Side-chain swaps in a nanobody against a Smittium cytochrome b5 domain protein

The target was the cytochrome b5 heme-binding domain-containing protein from Smittium.

Target sequence: MPVASNKESGNRRLPRFARLKPGHSHLDWIKLTTSNVDLRGVDSIRPYSLEEVSKHNKRSDCWMIINNRIYNVTPYLPFHPGGKGELMRAAGKDGTQLFMEYHSWVNPHSMLKACLVGFLS

Starting nanobody, numbered sequentially rather than by an antibody scheme: QVQLQESGGGLVQAGGSLRLSCAASGSISSVNSMTWYRQAPGKQREWVATMFRDGDTLYASSVEGRFTLSRDNAKNTVYLQMNSLKPEDTAVYYCNLRLNFQQYWGQGTQVTVSS

Predicted starting complex, target first:
């Protein structure tokens, strides 16, 4: 389970990659999001305040703001290339920068659309 | 600073249509979102519809299928086409723009739907 070293240089912080369990590749995530499994956990899409989002800050109930949209990232945690703990650093908060450090060539909404719960008001 | 001006409100009979406009004083192509809210007398402000930078839209369940968002980036304007209007849609409609975690609000336009 070793991760890449977390060293800061004179540049921005570099991402650290974790070894994920079998069955948790990016392709496996895409397969899950295109299934009919409910990954949202809410009845309807709506706006949320920062205070409301902040309550969803546990590994079992984790929401994250990415580019003004709010996603239930709980089911995504095992698939995150930086590992669950790294993504949890932005649990219940704006995690746009943290997320993009690991996914700089991916549109976050395309990746997380199936987990959308709302947007920041 | 961005200024927003709503227009197109008025009095209309139930079943009728109105188109609201929200004109921005600057470019809207790079904003995070543009959102319509409404507030009836004595009630809390209610979310109606949102358009994101990529053009994707979300609607409150109470208006989905009846209201449609569109935009004209050349005119820096977002439109809310409201069809099949009901007396329950009576409210002041406010336009909101979010840019880099800043919010800008218009002053509102009154929509009144009579039976």
């Amino acid at each position: 389970m070793p991760v890449a070293s977390n060293k800061e240089s004179g540049n921005r912080r570099l991402p650290r990659f974790a070894r994920l369990k079998p069955g948790h590749s990016h392709l496996d995530w895409i397969k899950l999001t295109t299934s009919n499994v409910d990954l949202r956990g809410v009845d309807s899409i709506r706006p949320y305040s920062l205070e409301e989002v902040s309550k969803h800050n546990k590994r079992s109930d984790c929401w994250m703001i990415i580019n003004n949209r709010i996603y239930n990232v709980t089911p995504y945690l095992p698939f995150h290339p930086g590992g669950k703990g790294e993504l949890m650093r932005a649990a219940g908060k704006d995690g746009t920068q943290l997320f993009m450090e690991y996914h700089s060539w991916v549109n976050p909404h395309s990746m997380l659309k199936a987990c959308l719960v709302g947007f920041l008001s | 600073q961005v200024q927003l001006q709503e227009s197109g409100g008025g009095l209309v009979q139930a079943g009728g249509s109105l188109r609201l406009s929200c004109a921005a004083s600057g470019s809207i192509s790079s904003v995070n979102s543009m959102t319509w809210y409404r507030q009836a007398p004595g009630k809390q402000r209610e979310w109606v519809a949102t358009m994101f930078r990529d053009g994707d839209t979300l609607y409150a369940s109470s208006v989905e299928g009846r209201f449609t968002l569109s935009r004209d980036n050349a005119k820096n304007t977002v439109y809310l086409q409201m069809n099949s209007l009901k007396p329950e849609d009576t409210a002041v409609y406010y336009c909101n723009l979010r840019l880099n975690f800043q919010q800008y609000w218009g002053q509102g336009t009154q929509v009144t739907v009579s039976s």

All structures and changes in binding were computed, and none was checked by measurement.

Round 1. T50G removed the side chain of the binder's CDR2 residue Thr50, which rested against target Phe119. With this swap, binding was expected to fall far below that of the starting design, the first template. No reliable pose emerged, perhaps because glycine left the aromatic ring uncovered.

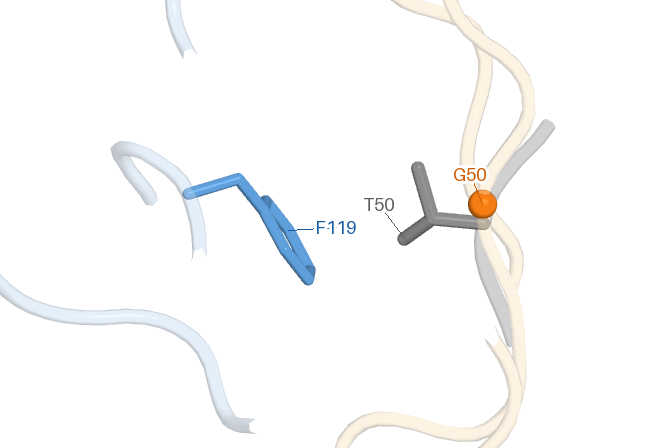
T50G beside target Phe119, with the old side chain in gray, the new residue in orange and the target in blue. Here and below, any dashes link polar atoms that lie close in one sampled model; the description keeps to bonds found in a majority of the models.

Round 2. F101Y added a hydroxyl to CDR3 residue Phe101, which had no consistent target contact. The prediction placed the variant above the template, and it became the new template. Tyr101 hydrogen-bonded to target Asp94 and lay against target Leu120, while binder Asn32 gained contact with target Asn68. The hydroxyl probably helped anchor a loose ring.

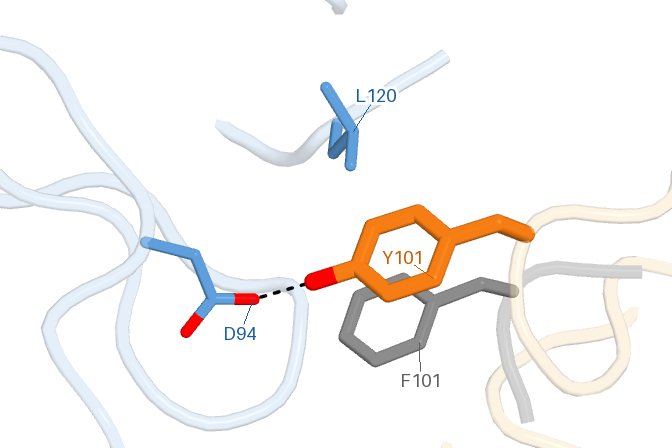
F101Y with target Asp94 and Leu120.

Round 3. F52R replaced CDR2 residue Phe52, whose ring lay against target Arg69 and Phe119. Once it was introduced, the nanobody became a far weaker binder in the model. It could not be placed with confidence, plausibly because a positive charge beside target Arg69 had replaced nonpolar packing.

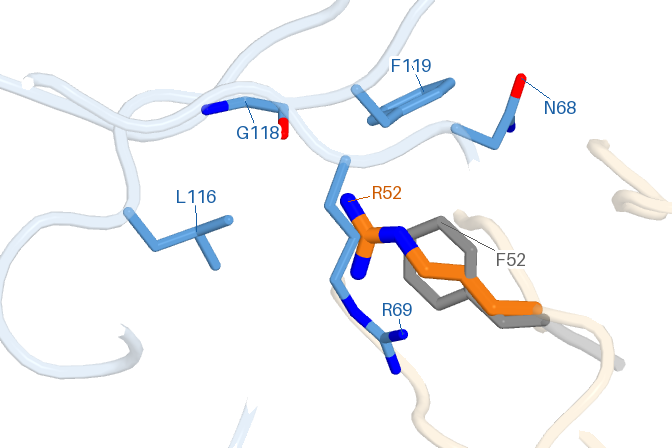
F52R laid onto the template's pose, with target Asn68, Arg69 and Phe119.

Round 4. T35N changed CDR1 residue Thr35, which only grazed target Phe119. If this swap was made, the nanobody was predicted to bind worse. Asn35 grazed the same ring, and binder Leu58 gained contact with it, but binder Ser33 lost its hydrogen bond to target Asn68 and framework Trp47 left target Ile45. The cost seemed to be indirect.

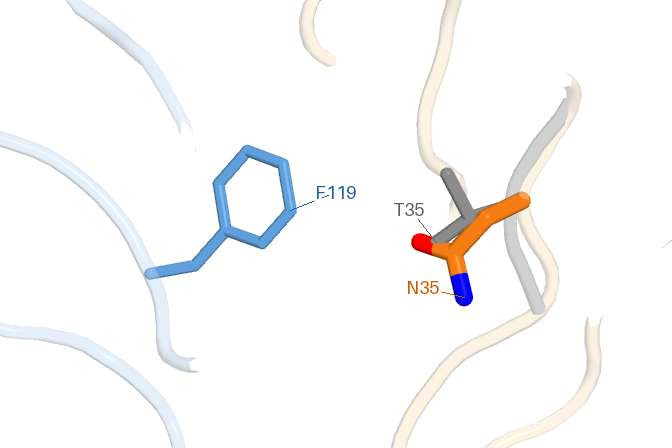
T35N beside target Phe119.

Round 5. S33N/D54N/Y101H altered all three CDRs. Binder Ser33 had hydrogen-bonded to target Asn68, binder Asp54 had formed a salt bridge with target Arg69, and binder Tyr101 had engaged target Asp94 and Leu120. The prediction: a far worse binder. Asn33 kept its partner and added a hydrogen bond to the target's Leu120 backbone, but Asn54 and His101 made no lasting contacts. Binder Asn32 also left target Asn68, and binder Arg98 lost its bond to the Leu120 backbone. These losses likely outweighed the gain, though no single swap could be blamed.

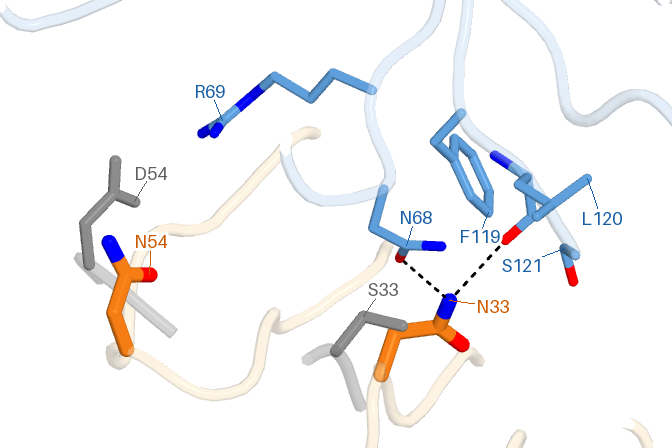
S33N and D54N with target Asn68, Arg69 and Leu120.

Round 6. S33T/D54Y/R98T changed the binder's Ser33 and Asp54, partners of target Asn68 and Arg69, along with CDR3 residue Arg98, which lay along target Leu120 and Ser121 and hydrogen-bonded to their backbone. Binding was expected to drop steeply relative to the template. No dependable complex was found. Removing a salt bridge and shortening the arginine could both have contributed.

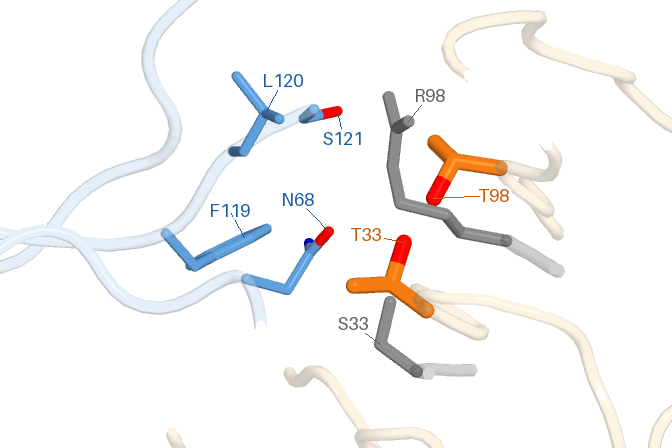
R98T and S33T with target Asn68, Leu120 and Ser121.

Round 7. N32Q/D56S/R98A replaced the binder's Asn32, which touched target Asn68, its Asp56, salt-bridged to target Arg69, and its Arg98, which held target Leu120 and Ser121. The calculation put this variant far below the template. Its pose was uncertain, possibly through lost charge pairing or lost CDR3 packing, effects this round could not separate.

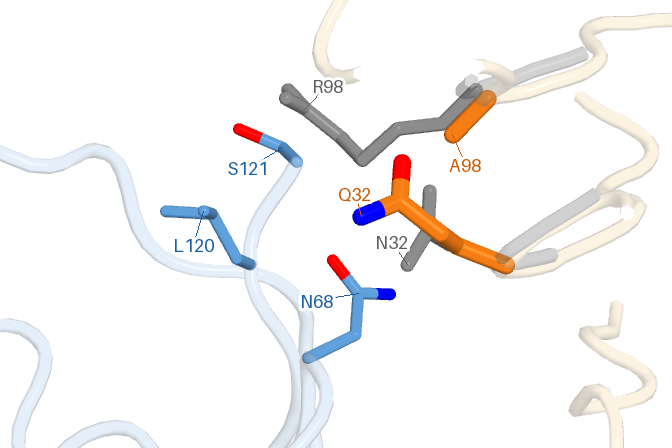
R98A and N32Q laid onto the template's pose, with target Asn68, Leu120 and Ser121.

Round 8. T50Q put a longer polar side chain in place of binder Thr50, against target Phe119. The modelled nanobody became neither appreciably tighter nor weaker, so the round 2 template stayed. Gln50 still covered the ring and binder Leu58 joined it there, while binder Trp47 lost target Ile45. Unlike glycine, glutamine apparently supplied enough packing surface.

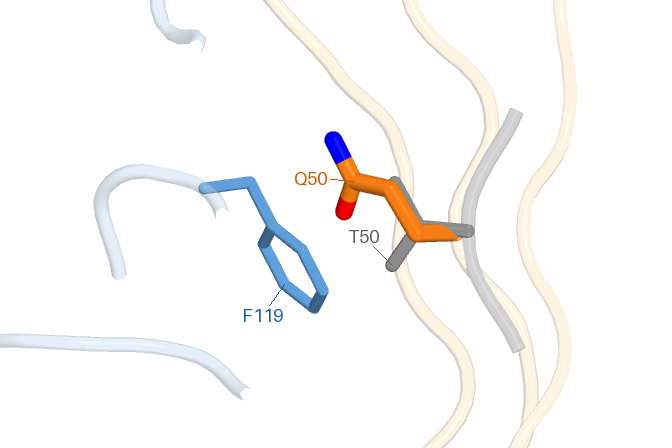
T50Q beside target Phe119.

Round 9. R98L replaced binder Arg98, with its packing and backbone hydrogen bonds at target Leu120 and Ser121. With this swap made, the nanobody was predicted to bind better, and it became the template. Leu98 lay against both residues without those bonds. Target Asn68 traded its hydrogen bond with binder Ser33 for one with binder Asn32 and gained contact with binder Phe52. Nonpolar contact seemed to matter more here than the arginine's charge.

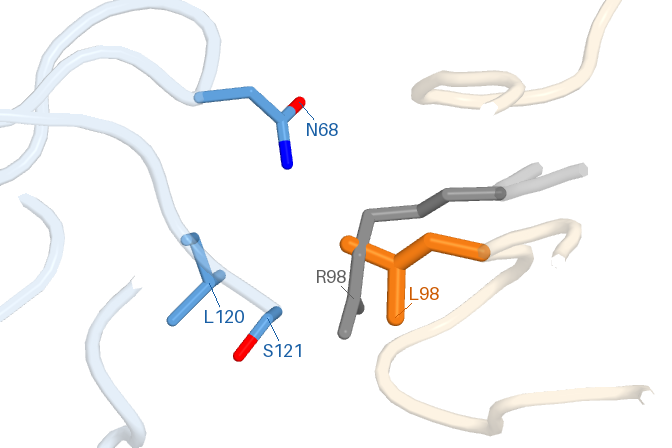
R98L with target Asn68, Leu120 and Ser121.

Round 10. L98I exchanged binder Leu98, resting on target Leu120 and Ser121, for its isomer. The computed result: a much worse binder. Ile98 reached only Ser121. Branching nearer the backbone probably kept it from covering Leu120, suggesting that shape mattered as well as hydrophobicity.

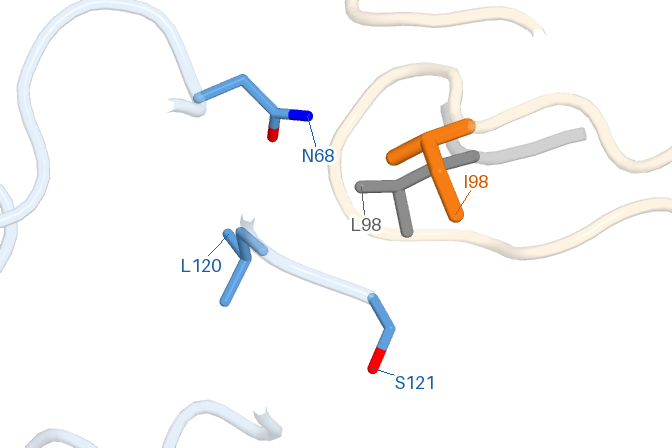
L98I with target Asn68, Leu120 and Ser121.

Round 11. T50I/F52V/L98R changed binder Thr50, on target Phe119; binder Phe52, on target Asn68, Arg69 and Phe119; and binder Leu98, on target Leu120 and Ser121. Binding was expected to increase relative to the template, and all three swaps were carried forward. Ile50 spanned target Pro47, Phe119 and Ser121, Val52 kept target Asn68 and Phe119, and Arg98 packed where the leucine had. Binder Ser33 bonded to the target's Leu120 backbone, and binder Asp56 met target Phe119. Binder Leu58 traded target Leu116 for Ile45, while binder Trp47 left target Ile45 and Phe119. Since L98R merely undid round 9, the advance over the round 2 design belonged to T50I/F52V as a pair. Shifting nonpolar bulk from position 52 to 50 may have improved the fit.

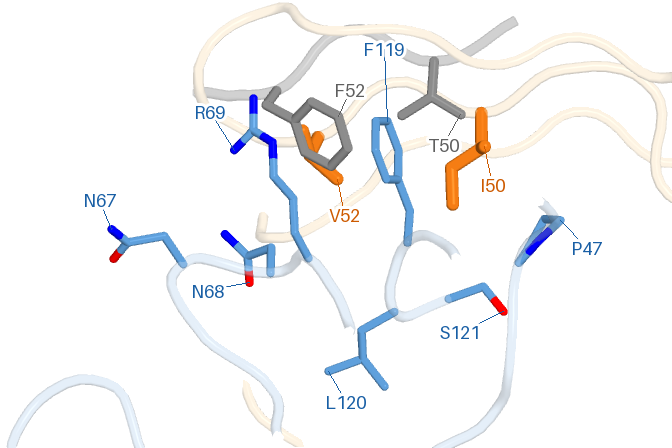
F52V and T50I with target Pro47, Asn68, Arg69, Phe119 and Ser121.

Round 12. T35D placed a negative charge at binder Thr35, which now just brushed target Ser121. The prediction ranked it far below the template. No convincing pose remained. The slight original contact did not explain this, although partly burying a carboxylate could have been costly.

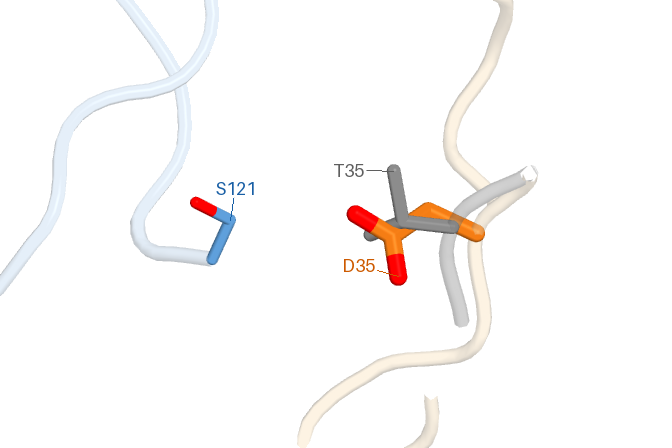
T35D laid onto the template's pose, near target Ser121.

Round 13. I50A trimmed binder Ile50, which touched target Pro47, Phe119 and Ser121, to a methyl group. Once trimmed, the nanobody became a much weaker binder in the calculation. It found no reliable placement, echoing glycine and suggesting that this position needed enough bulk to reach the target.

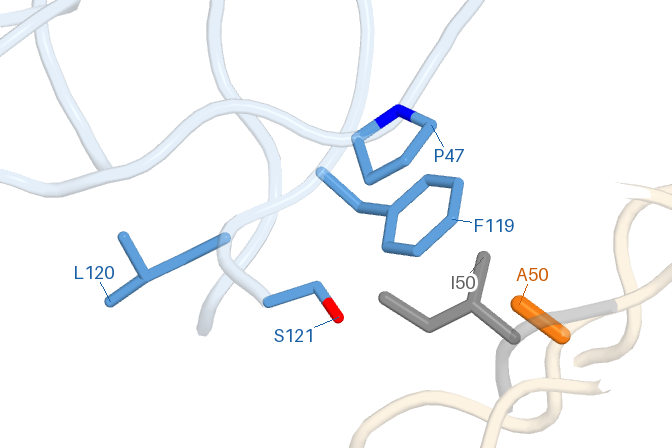
I50A with target Pro47, Phe119 and Ser121.

Round 14. L58N changed CDR2 residue Leu58, which sat against target Ile45, Gly118 and Phe119. If the swap was made, binding was predicted to be far worse. The complex could not be modelled confidently. An amide of similar size was probably too polar for this largely nonpolar patch.

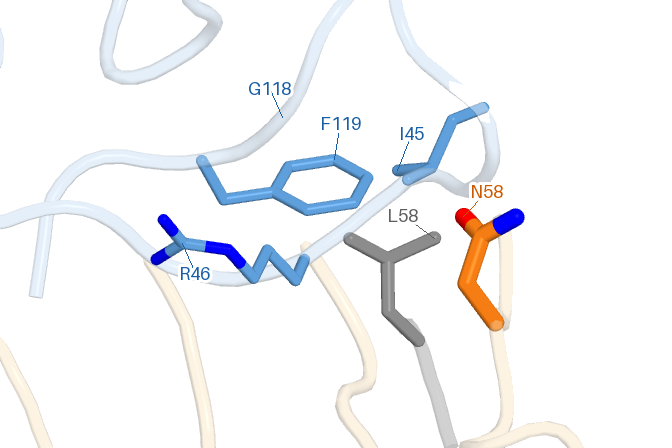
L58N with target Ile45, Gly118 and Phe119.

Round 15. R53F put an aromatic ring at CDR2 residue Arg53, which only skimmed target Asn68. The modelled outcome: a far worse binder. No trustworthy pose resulted, and the arginine's marginal contact offered no explanation.

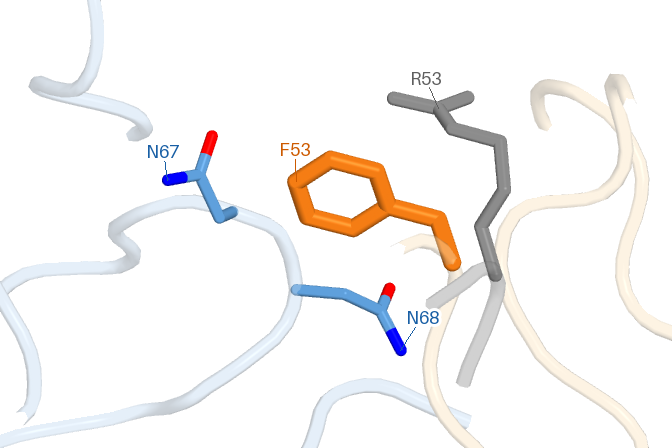
R53F near target Asn67 and Asn68.

Round 16. L58T shortened binder Leu58, the neighbor of target Ile45, Gly118 and Phe119. Binding was expected to decrease sharply relative to the template. The pose was again unresolved. Like asparagine, threonine likely offered too little hydrocarbon surface to cover the patch.

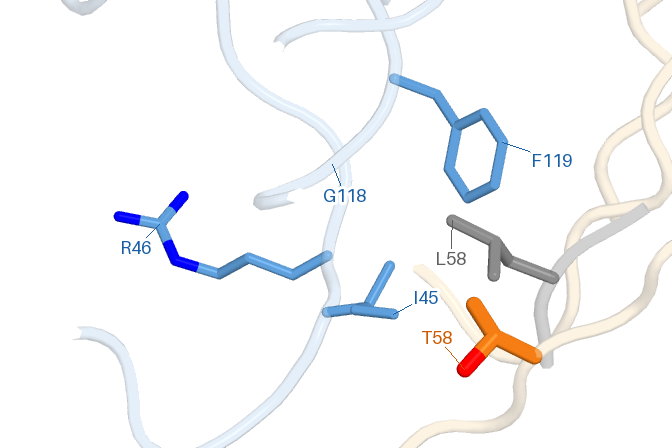
L58T with target Ile45, Gly118 and Phe119.

Round 17. I50T/V52F/Y101L reverted binder Ile50 and Val52, which together covered target Pro47, Asn68, Phe119 and Ser121, and replaced binder Tyr101, now resting on target Leu50. The calculation placed it far below the template. Thr50 touched only target Phe119, Phe52 met target Arg69 and Phe119, and Leu101 had no stable partner. Binder Trp47 and Leu58 regained older contacts, while the round 11 gains at binder Ser33 and Asp56 vanished. Undoing the CDR2 pair probably contributed, but its share could not be separated from that of Y101L.

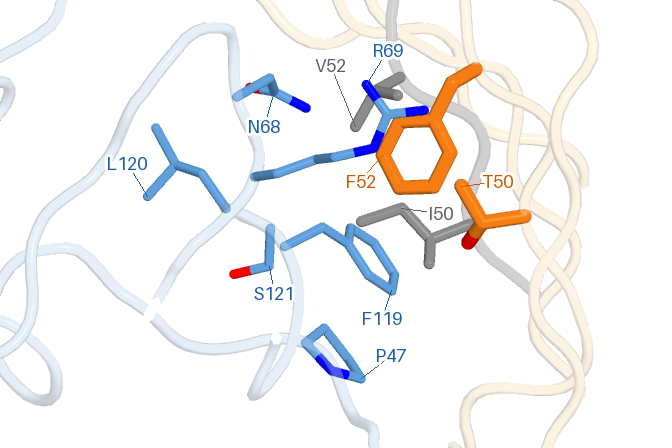
V52F and I50T with target Pro47, Asn68, Arg69 and Phe119.

Round 18. R98K kept the positive charge of binder Arg98, which lay along target Leu120 and Ser121. With lysine introduced, the nanobody became a far weaker binder in the prediction. Lys98 touched Ser121 and bonded to its backbone but lost Leu120, while binder Tyr101 recovered its hydrogen bond to target Asp94. As with isoleucine, uncovering Leu120 was the likely cost, and added hydrogen bonds did not repay it.

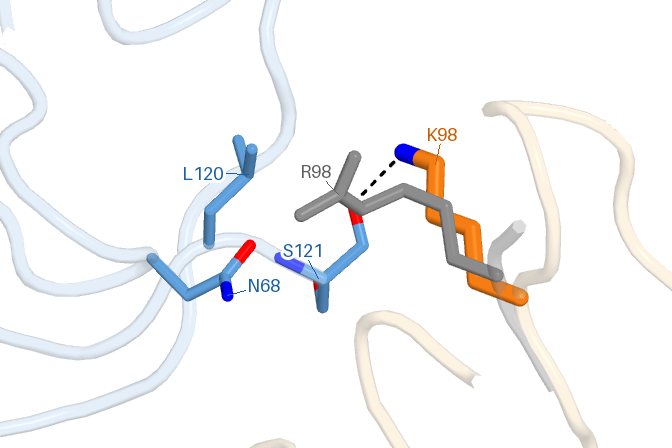
R98K with target Asn68, Leu120 and Ser121.

The best design was the round 11 template, which carried T50I/F52V/F101Y and was predicted to bind far better than the start.

Final sequence: QVQLQESGGGLVQAGGSLRLSCAASGSISSVNSMTWYRQAPGKQREWVAIMVRDGDTLYASSVEGRFTLSRDNAKNTVYLQMNSLKPEDTAVYYCNLRLNYQQYWGQGTQVTVSS

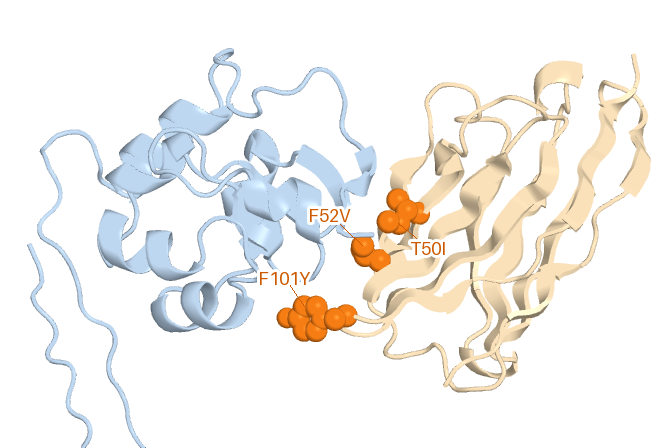
The final complex, with the target in pale blue, the binder in pale orange and side chains that differ from the start as orange spheres.

The predictions favored close nonpolar packing around the target's C-terminal stretch, from Gly118 to Ser121. On the binder, this meant Ile50 paired with Val52 around target Phe119, Leu58 extending to target Ile45, and a side chain at 98 shaped to cover target Leu120, as leucine and arginine were. Tyrosine was preferred to phenylalanine at binder position 101. The best model also kept binder Trp47 against target Arg46 and Pro47, binder Asp54 and Asp56 paired with target Arg69, and hydrogen bonds from binder Asn32 and Ser33, though none of these was swapped alone.

On the binder, the predictions disfavored tiny residues at 50, arginine at 52, short polar residues at 58, isoleucine or lysine at 98, asparagine or aspartate at 35, and phenylalanine at 53.